# Designing a minibinder for a thioredoxin family protein

The target was a thioredoxin family protein from unclassified Bacillota.

Target sequence: MKELKLFYLPFCPYCNKAKDYLDELMKDDRYSSISIRWIHEGKEKELADAHDYYLVPTFYDGDKKLHEGAVNKSQVRNILDSLIKI

Starting binder sequence: NLKIEKALEEYRQYIIDYVRENGIEPSEENVEIELEELRKALESKVASGEKSIEEVLREEREVLPGEIERIKKAANQ

Co-folded model of the target and the binder:
Amino acid sequence: MKELKLFYLPFCPYCNKAKDYLDELMKDDRYSSISIRWIHEGKEKELADAHDYYLVPTFYDGDKKLHEGAVNKSQVRNILDSLIKI
Amino acid sequence: NLKIEKALEEYRQYIIDYVRENGIEPSEENVEIELEELRKALESKVASGEKSIEEVLREEREVLPGEIERIKKAANQ
Repeated sequence: MKELKLFYLPFCPYCNKAKDYLDELMKDDRYSSISIRWIHEGKEKELADAHDYYLVPTFYDGDKKLHEGAVNKSQVRNILDSLIKI
Repeated sequence: NLKIEKALEEYRQYIIDYVRENGIEPSEENVEIELEELRKALESKVASGEKSIEEVLREEREVLPGEIERIKKAANQ
């Protein structure tokens, strides 16, 4: 099981877009081993502050930042692909 | 808890108004996400006796401007 951490805020346009892209892309069974952890940066401020980022949405694999800021569907797909590769 | 439910409904209107005043669409989905996170905080801190309902709500109102500024920055990417 691979965990994708996603730091976000409600009302953030690109965070909402990321959710829409993930909802669609995660229908593909090749991503079935991926678990998405949505982290509200305002409510989990100590956890968010422990990561070095400035813009939302931001994607992490453990401590490795995969993407920060505005995102399109192709970039989200590439992020998911990177998690299922060894 | 009926007191927590009343507090959440009062804050719902507050956040809708605040977000709208800042040029952001107060979508129902995002309002519900924010309220559910606030409910978790209320239930935890009030049940433990750490804070009153009024203290938790005051703190939420105090942090909201900073969160809105971050949302605006994210929207302008």

All structures and binding effects described here were computed rather than measured, and they may be mistaken.

## Helix 3 and its partners

The first trial, E25F/E67D/I71L/A74Q, ranked higher than the starting binder and became the parent sequence. In helix 3, Gln74 reached farther than alanine, resting against target Leu55 and hydrogen bonding to the backbone of target Val56. Asp67 stayed beside target Leu9 and added contact with Pro10 and a hydrogen bond to His40. Leu71 kept isoleucine's partners, while Phe25, in a loop, found no lasting one. The new hydrogen bonds may have helped, but the binder also shifted position, so no single mutation could be credited.

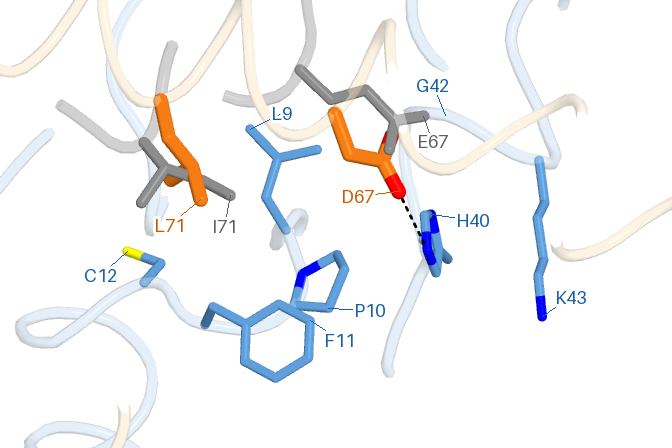
I71L and E67D are shown near target Leu9, Pro10, Phe11 and His40, with old side chains gray, new ones orange and target residues blue. Here and below, any dashes link polar atoms that lie close in one sampled model; a bond that most other predictions lack is treated as absent in the text.

With E34I/Q74K, the design ranked far lower. Glu34 in helix 2 had lain against target Pro10 and Phe11, and Gln74 had bonded to the target backbone. The variant could not be placed reliably on the target, leaving the cause unclear.

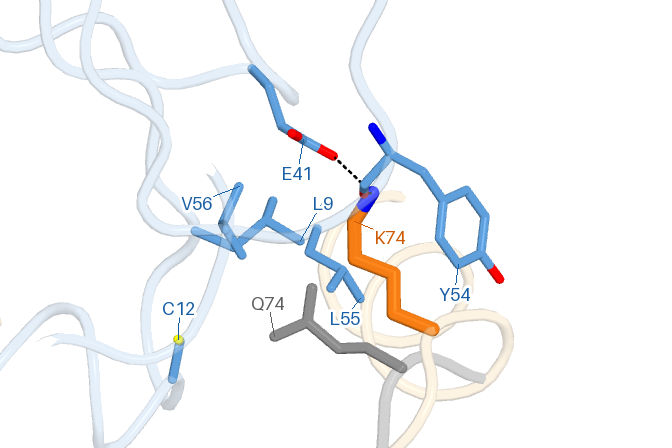
Q74K is shown near target Tyr54, Leu55 and Val56.

K73E left the ranking about the same and was not kept. Both side chains only grazed target Tyr54, which probably explained why reversing the charge mattered so little.

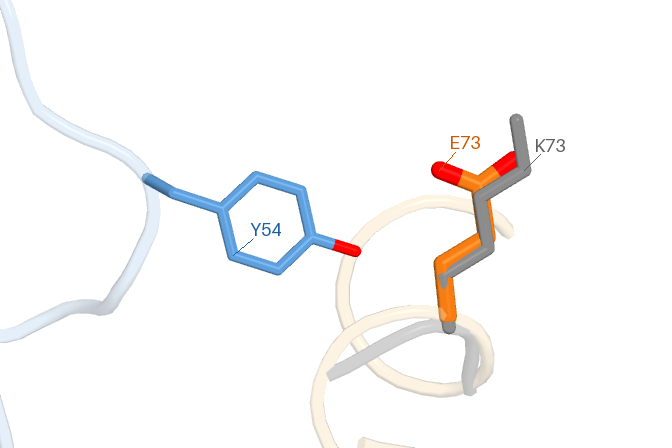
K73E is shown beside target Tyr54.

The reversion L71I was expected to give a stronger binder and entered the parent sequence. Both isomers touched target Leu9, Phe11 and Cys12, so the contacts did not explain the gain. Isoleucine, which branches closer to the backbone, may have fitted this hydrophobic patch more snugly.

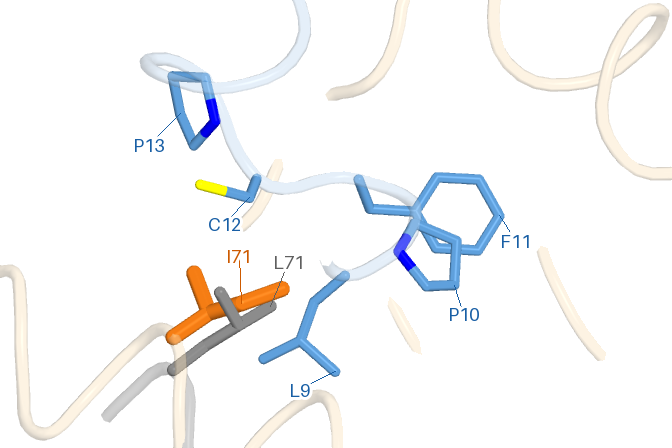
L71I is shown among target Leu9, Phe11 and Cys12.

## The loop and helix 2

F25E/S27K ranked higher and was carried forward. In the binder's loop, Lys27 formed a salt bridge with target Asp20, where serine had no stable partner, and the restored Glu25 skimmed target Phe11. Binder Glu29 and Glu34 also gained salt bridges, to target Lys19 and Lys43 respectively. Better charge pairing was a plausible reason, as was the removal of an idle hydrophobic ring.

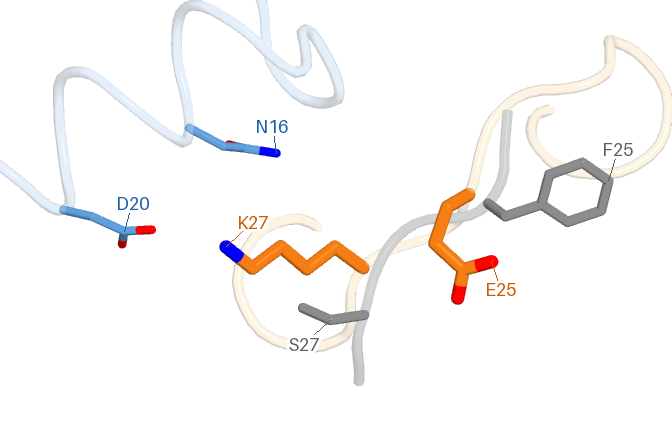
S27K and F25E are shown with target Asn16 and Asp20.

P26V/E29W/V63Y/L64S was expected to be a much weaker binder. Trp29 touched target Asn16 and Lys19 but could not replace glutamate's salt bridge to the lysine. Tyr63 left target Gly42 and Lys43 for Lys45, and the small, polar Ser64 lost leucine's contact with target Phe11. Val26, like proline, remained marginal. The salt bridges of binder Lys27 and Glu34 also disappeared, so several losses may have added up.

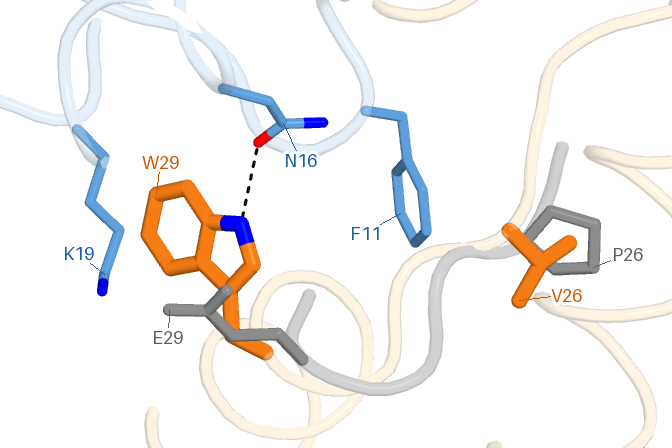
E29W and P26V are shown near target Phe11, Asn16 and Lys19.

The next trial, N30S/E37K, ranked far below the parent sequence. Ser30 preserved asparagine's contacts with target Phe11 and Asn16. Lys37 hydrogen bonded to target Tyr8 but gave up glutamate's salt bridge to target Lys43, and binder Glu34 lost its bridge too. A positive charge near that lysine was the likelier culprit, though it was not tested alone.

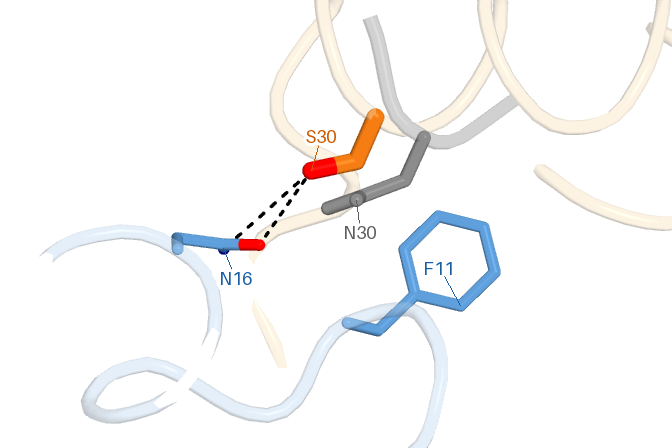
N30S is shown beside target Phe11 and Asn16.

E37F ranked higher, making it the new parent sequence. The ring traded the salt bridge for packing against target His40 and Lys43. Along helix 2, Asn30 and Ile33 settled against target Pro10, and Asn30 bonded to the backbone of target Phe11. A broad ring apparently suited the histidine and the lysine's hydrocarbon stem well enough to outweigh several losses, including binder Lys27's bridge to target Asp20.

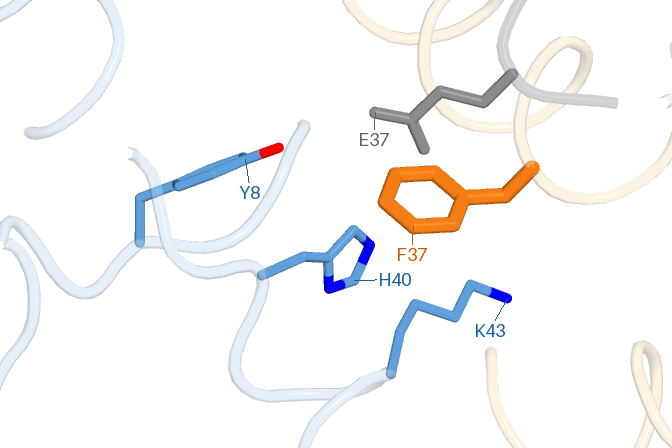
E37F is shown with target Tyr8, His40 and Lys43.

A weaker binder was expected from E34M/F37L. Met34 still lay against target Pro10 and Phe11 but lacked glutamate's hydrogen bond to His40 and salt bridge to Lys43. Leu37 kept contact with target Lys43 but not His40. Either mutation could have been responsible, since both loosened the hold on this part of the target.

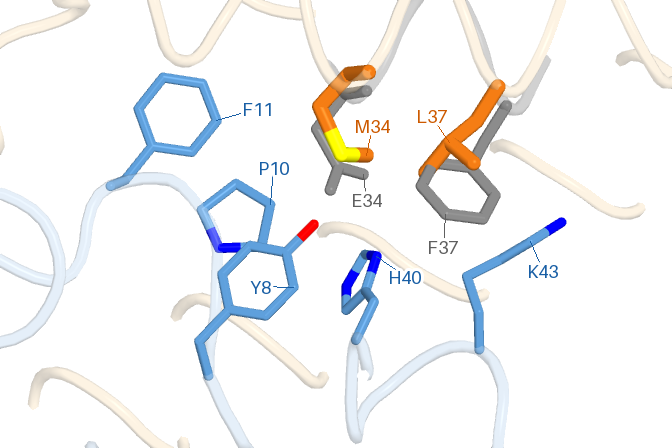
E34M and F37L are shown near target Pro10, Phe11, His40 and Lys43.

## Around target Phe11 and Val56

V19L/V63Y/D67I/Q74F ranked much lower, and no dependable arrangement of the complex emerged. Val19 in helix 1 had touched target Phe11, while Val63 and Asp67 had met target Gly42 and Leu9 respectively. Phenylalanine at position 74 could not supply glutamine's side-chain hydrogen bond, but the added bulk elsewhere might also have interfered.

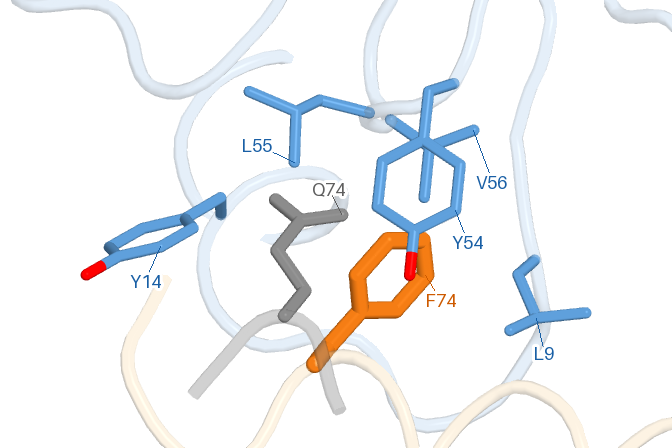
Q74F is shown near target Tyr54, Leu55 and Val56.

For K27H/Q74K, the expectation was a far weaker binder, again with an uncertain placement. Binder Lys27 had by then only brushed target Phe11 and Asn16, whereas Gln74 still bonded to target Val56. Q74K was shared with the second trial, which suggested, without proving, that lysine was a poor substitute for the neutral amide.

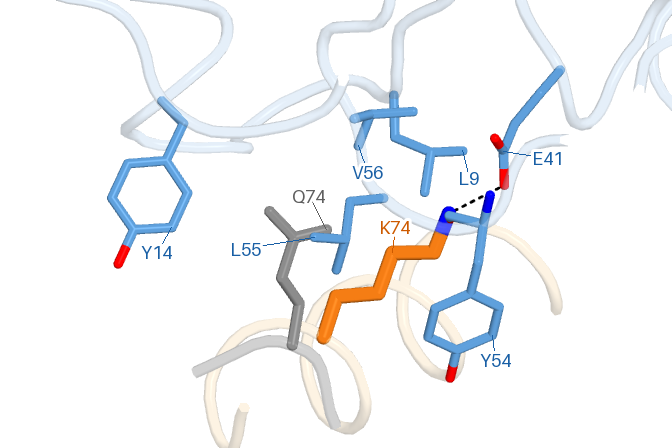
Q74K is shown with target Leu9, Leu55 and Val56.

E25N/D67N ranked about level with the parent sequence and was set aside. Asn25 stayed at the fringe of target Phe11, and Asn67 remained against target Leu9. Neither negative charge seemed essential, even though binder Glu34 also lost its salt bridge.

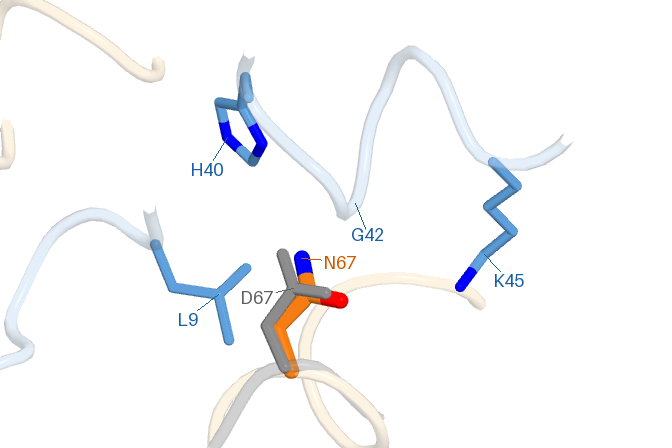
D67N is shown near target Leu9, His40 and Gly42.

After V19T/L64V, the design ranked lower. Thr19 still touched target Phe11, and the shorter Val64 lost leucine's faint contact with it. Although binder Ile24 moved against the ring, a hydroxyl group and a smaller side chain may have made its surroundings less hydrophobic.

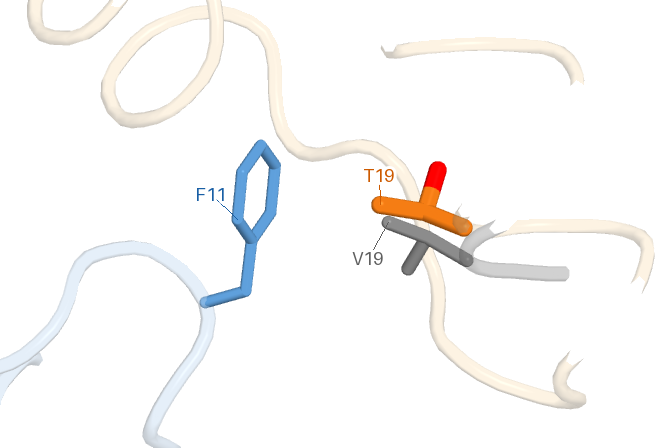
V19T is shown beside target Phe11.

I24K/I71L was expected to bind far more weakly, and the model gave no trustworthy complex. Ile24 had sat at the edge of target Phe11, and Ile71 against target Leu9, Phe11 and Cys12. The result agreed with the earlier preference for isoleucine at position 71, but leucine had been tolerated then, so the new charge near the ring may have contributed.

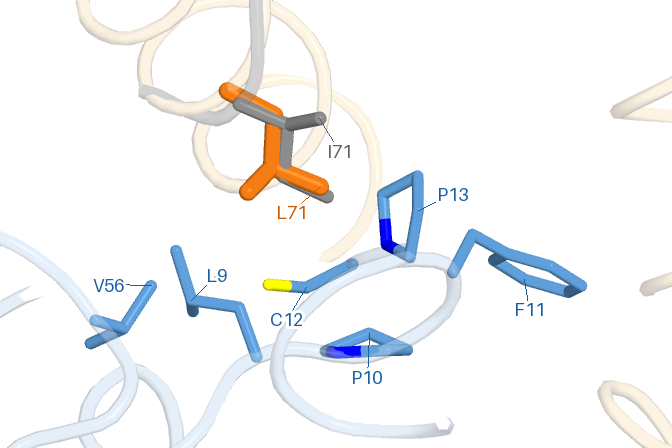
I71L is shown among target Leu9, Phe11 and Cys12.

## Packing along the helices

V63I/P65A ranked above the parent sequence and replaced it. The longer Ile63 reached target Lys43 as well as Gly42, and binder Ile24 and Leu64 closed in on target Phe11. Position 65 made no lasting target contact before or after, but proline disrupts a helix's backbone hydrogen bonding, so alanine may have steadied helix 3. The two effects were not separated.

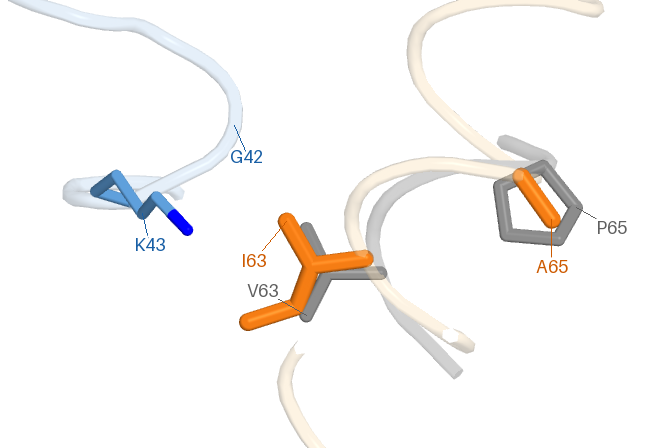
V63I and P65A are shown with target Gly42 and Lys43.

With I15Y/N30M/I33M/Q74T, a much weaker binder was expected. Tyr15 retained isoleucine's contact with target Phe11. Both methionines reached target Tyr8 and Lys19, but Met30 lacked asparagine's hydrogen bonds and Met33 left target Pro10. The short Thr74 no longer engaged target Leu55 or Val56, and binder Glu29 lost its salt bridge. The added nonpolar contacts apparently did not make up for these losses.

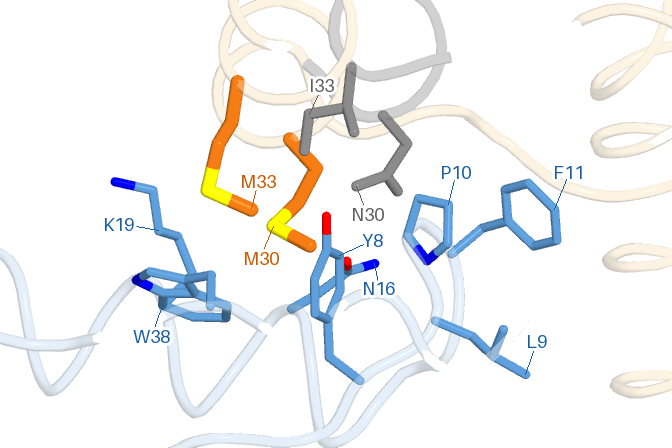
N30M and I33M are shown near target Tyr8, Pro10, Lys19 and Trp38.

I68V made no appreciable difference to the ranking and was not adopted. Valine lost isoleucine's contact with target Phe11, as did binder Leu64, suggesting that this side of the ring tolerated some loosening.

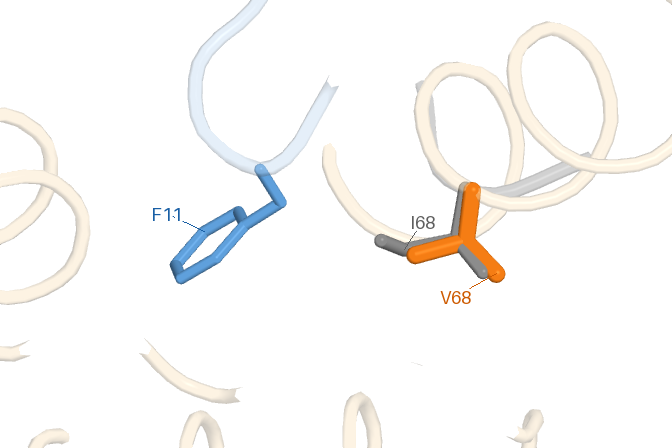
I68V is shown beside target Phe11.

## The interface as a whole

The best design carried S27K/E37F/V63I/P65A/E67D/A74Q. It ranked far higher than the starting binder, and its interface was predicted with confidence.

Final binder sequence: NLKIEKALEEYRQYIIDYVRENGIEPKEENVEIELEFLRKALESKVASGEKSIEEVLREEREILAGDIERIKKQANQ

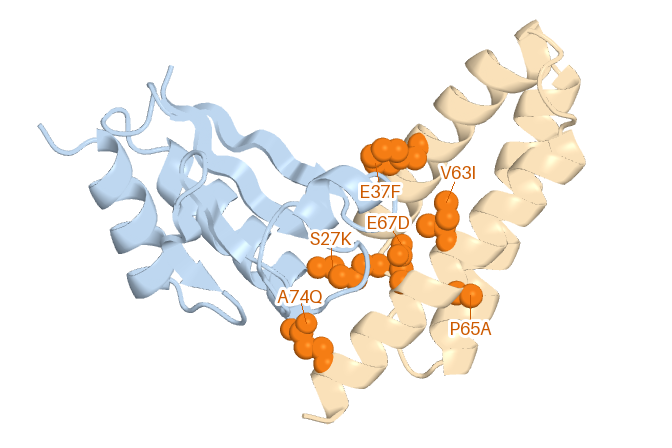
The final complex is shown with the target pale blue, the binder pale orange and side chains that differ from the start as orange spheres.

The predictions favored a hydrophobic cradle for target Phe11, including binder Ile15, Val19, Ile24, Val31 and Ile71. Single mutations supported isoleucine over leucine at position 71, and phenylalanine over glutamate at position 37, against target His40 and Lys43. Ile63 covered target Gly42 and Lys43, with a helix-friendly alanine nearby at position 65.

Around this packing, the favored designs had well-placed polar groups. Binder Asn30 and Gln74 bonded to the target backbone, Glu29 paired with target Lys19, Glu34 and Glu60 with target Lys43, and Arg70 with target Glu41. Charge seemed to matter little at binder positions 25, 67 and 73.

On the less certain evidence of combined mutations, the predictions argued against replacing binder Gln74, exchanging Glu29, Asn30 or Glu34 for nonpolar residues, placing lysine at position 37 or tyrosine at 63, and adding polar groups to the cradle around target Phe11.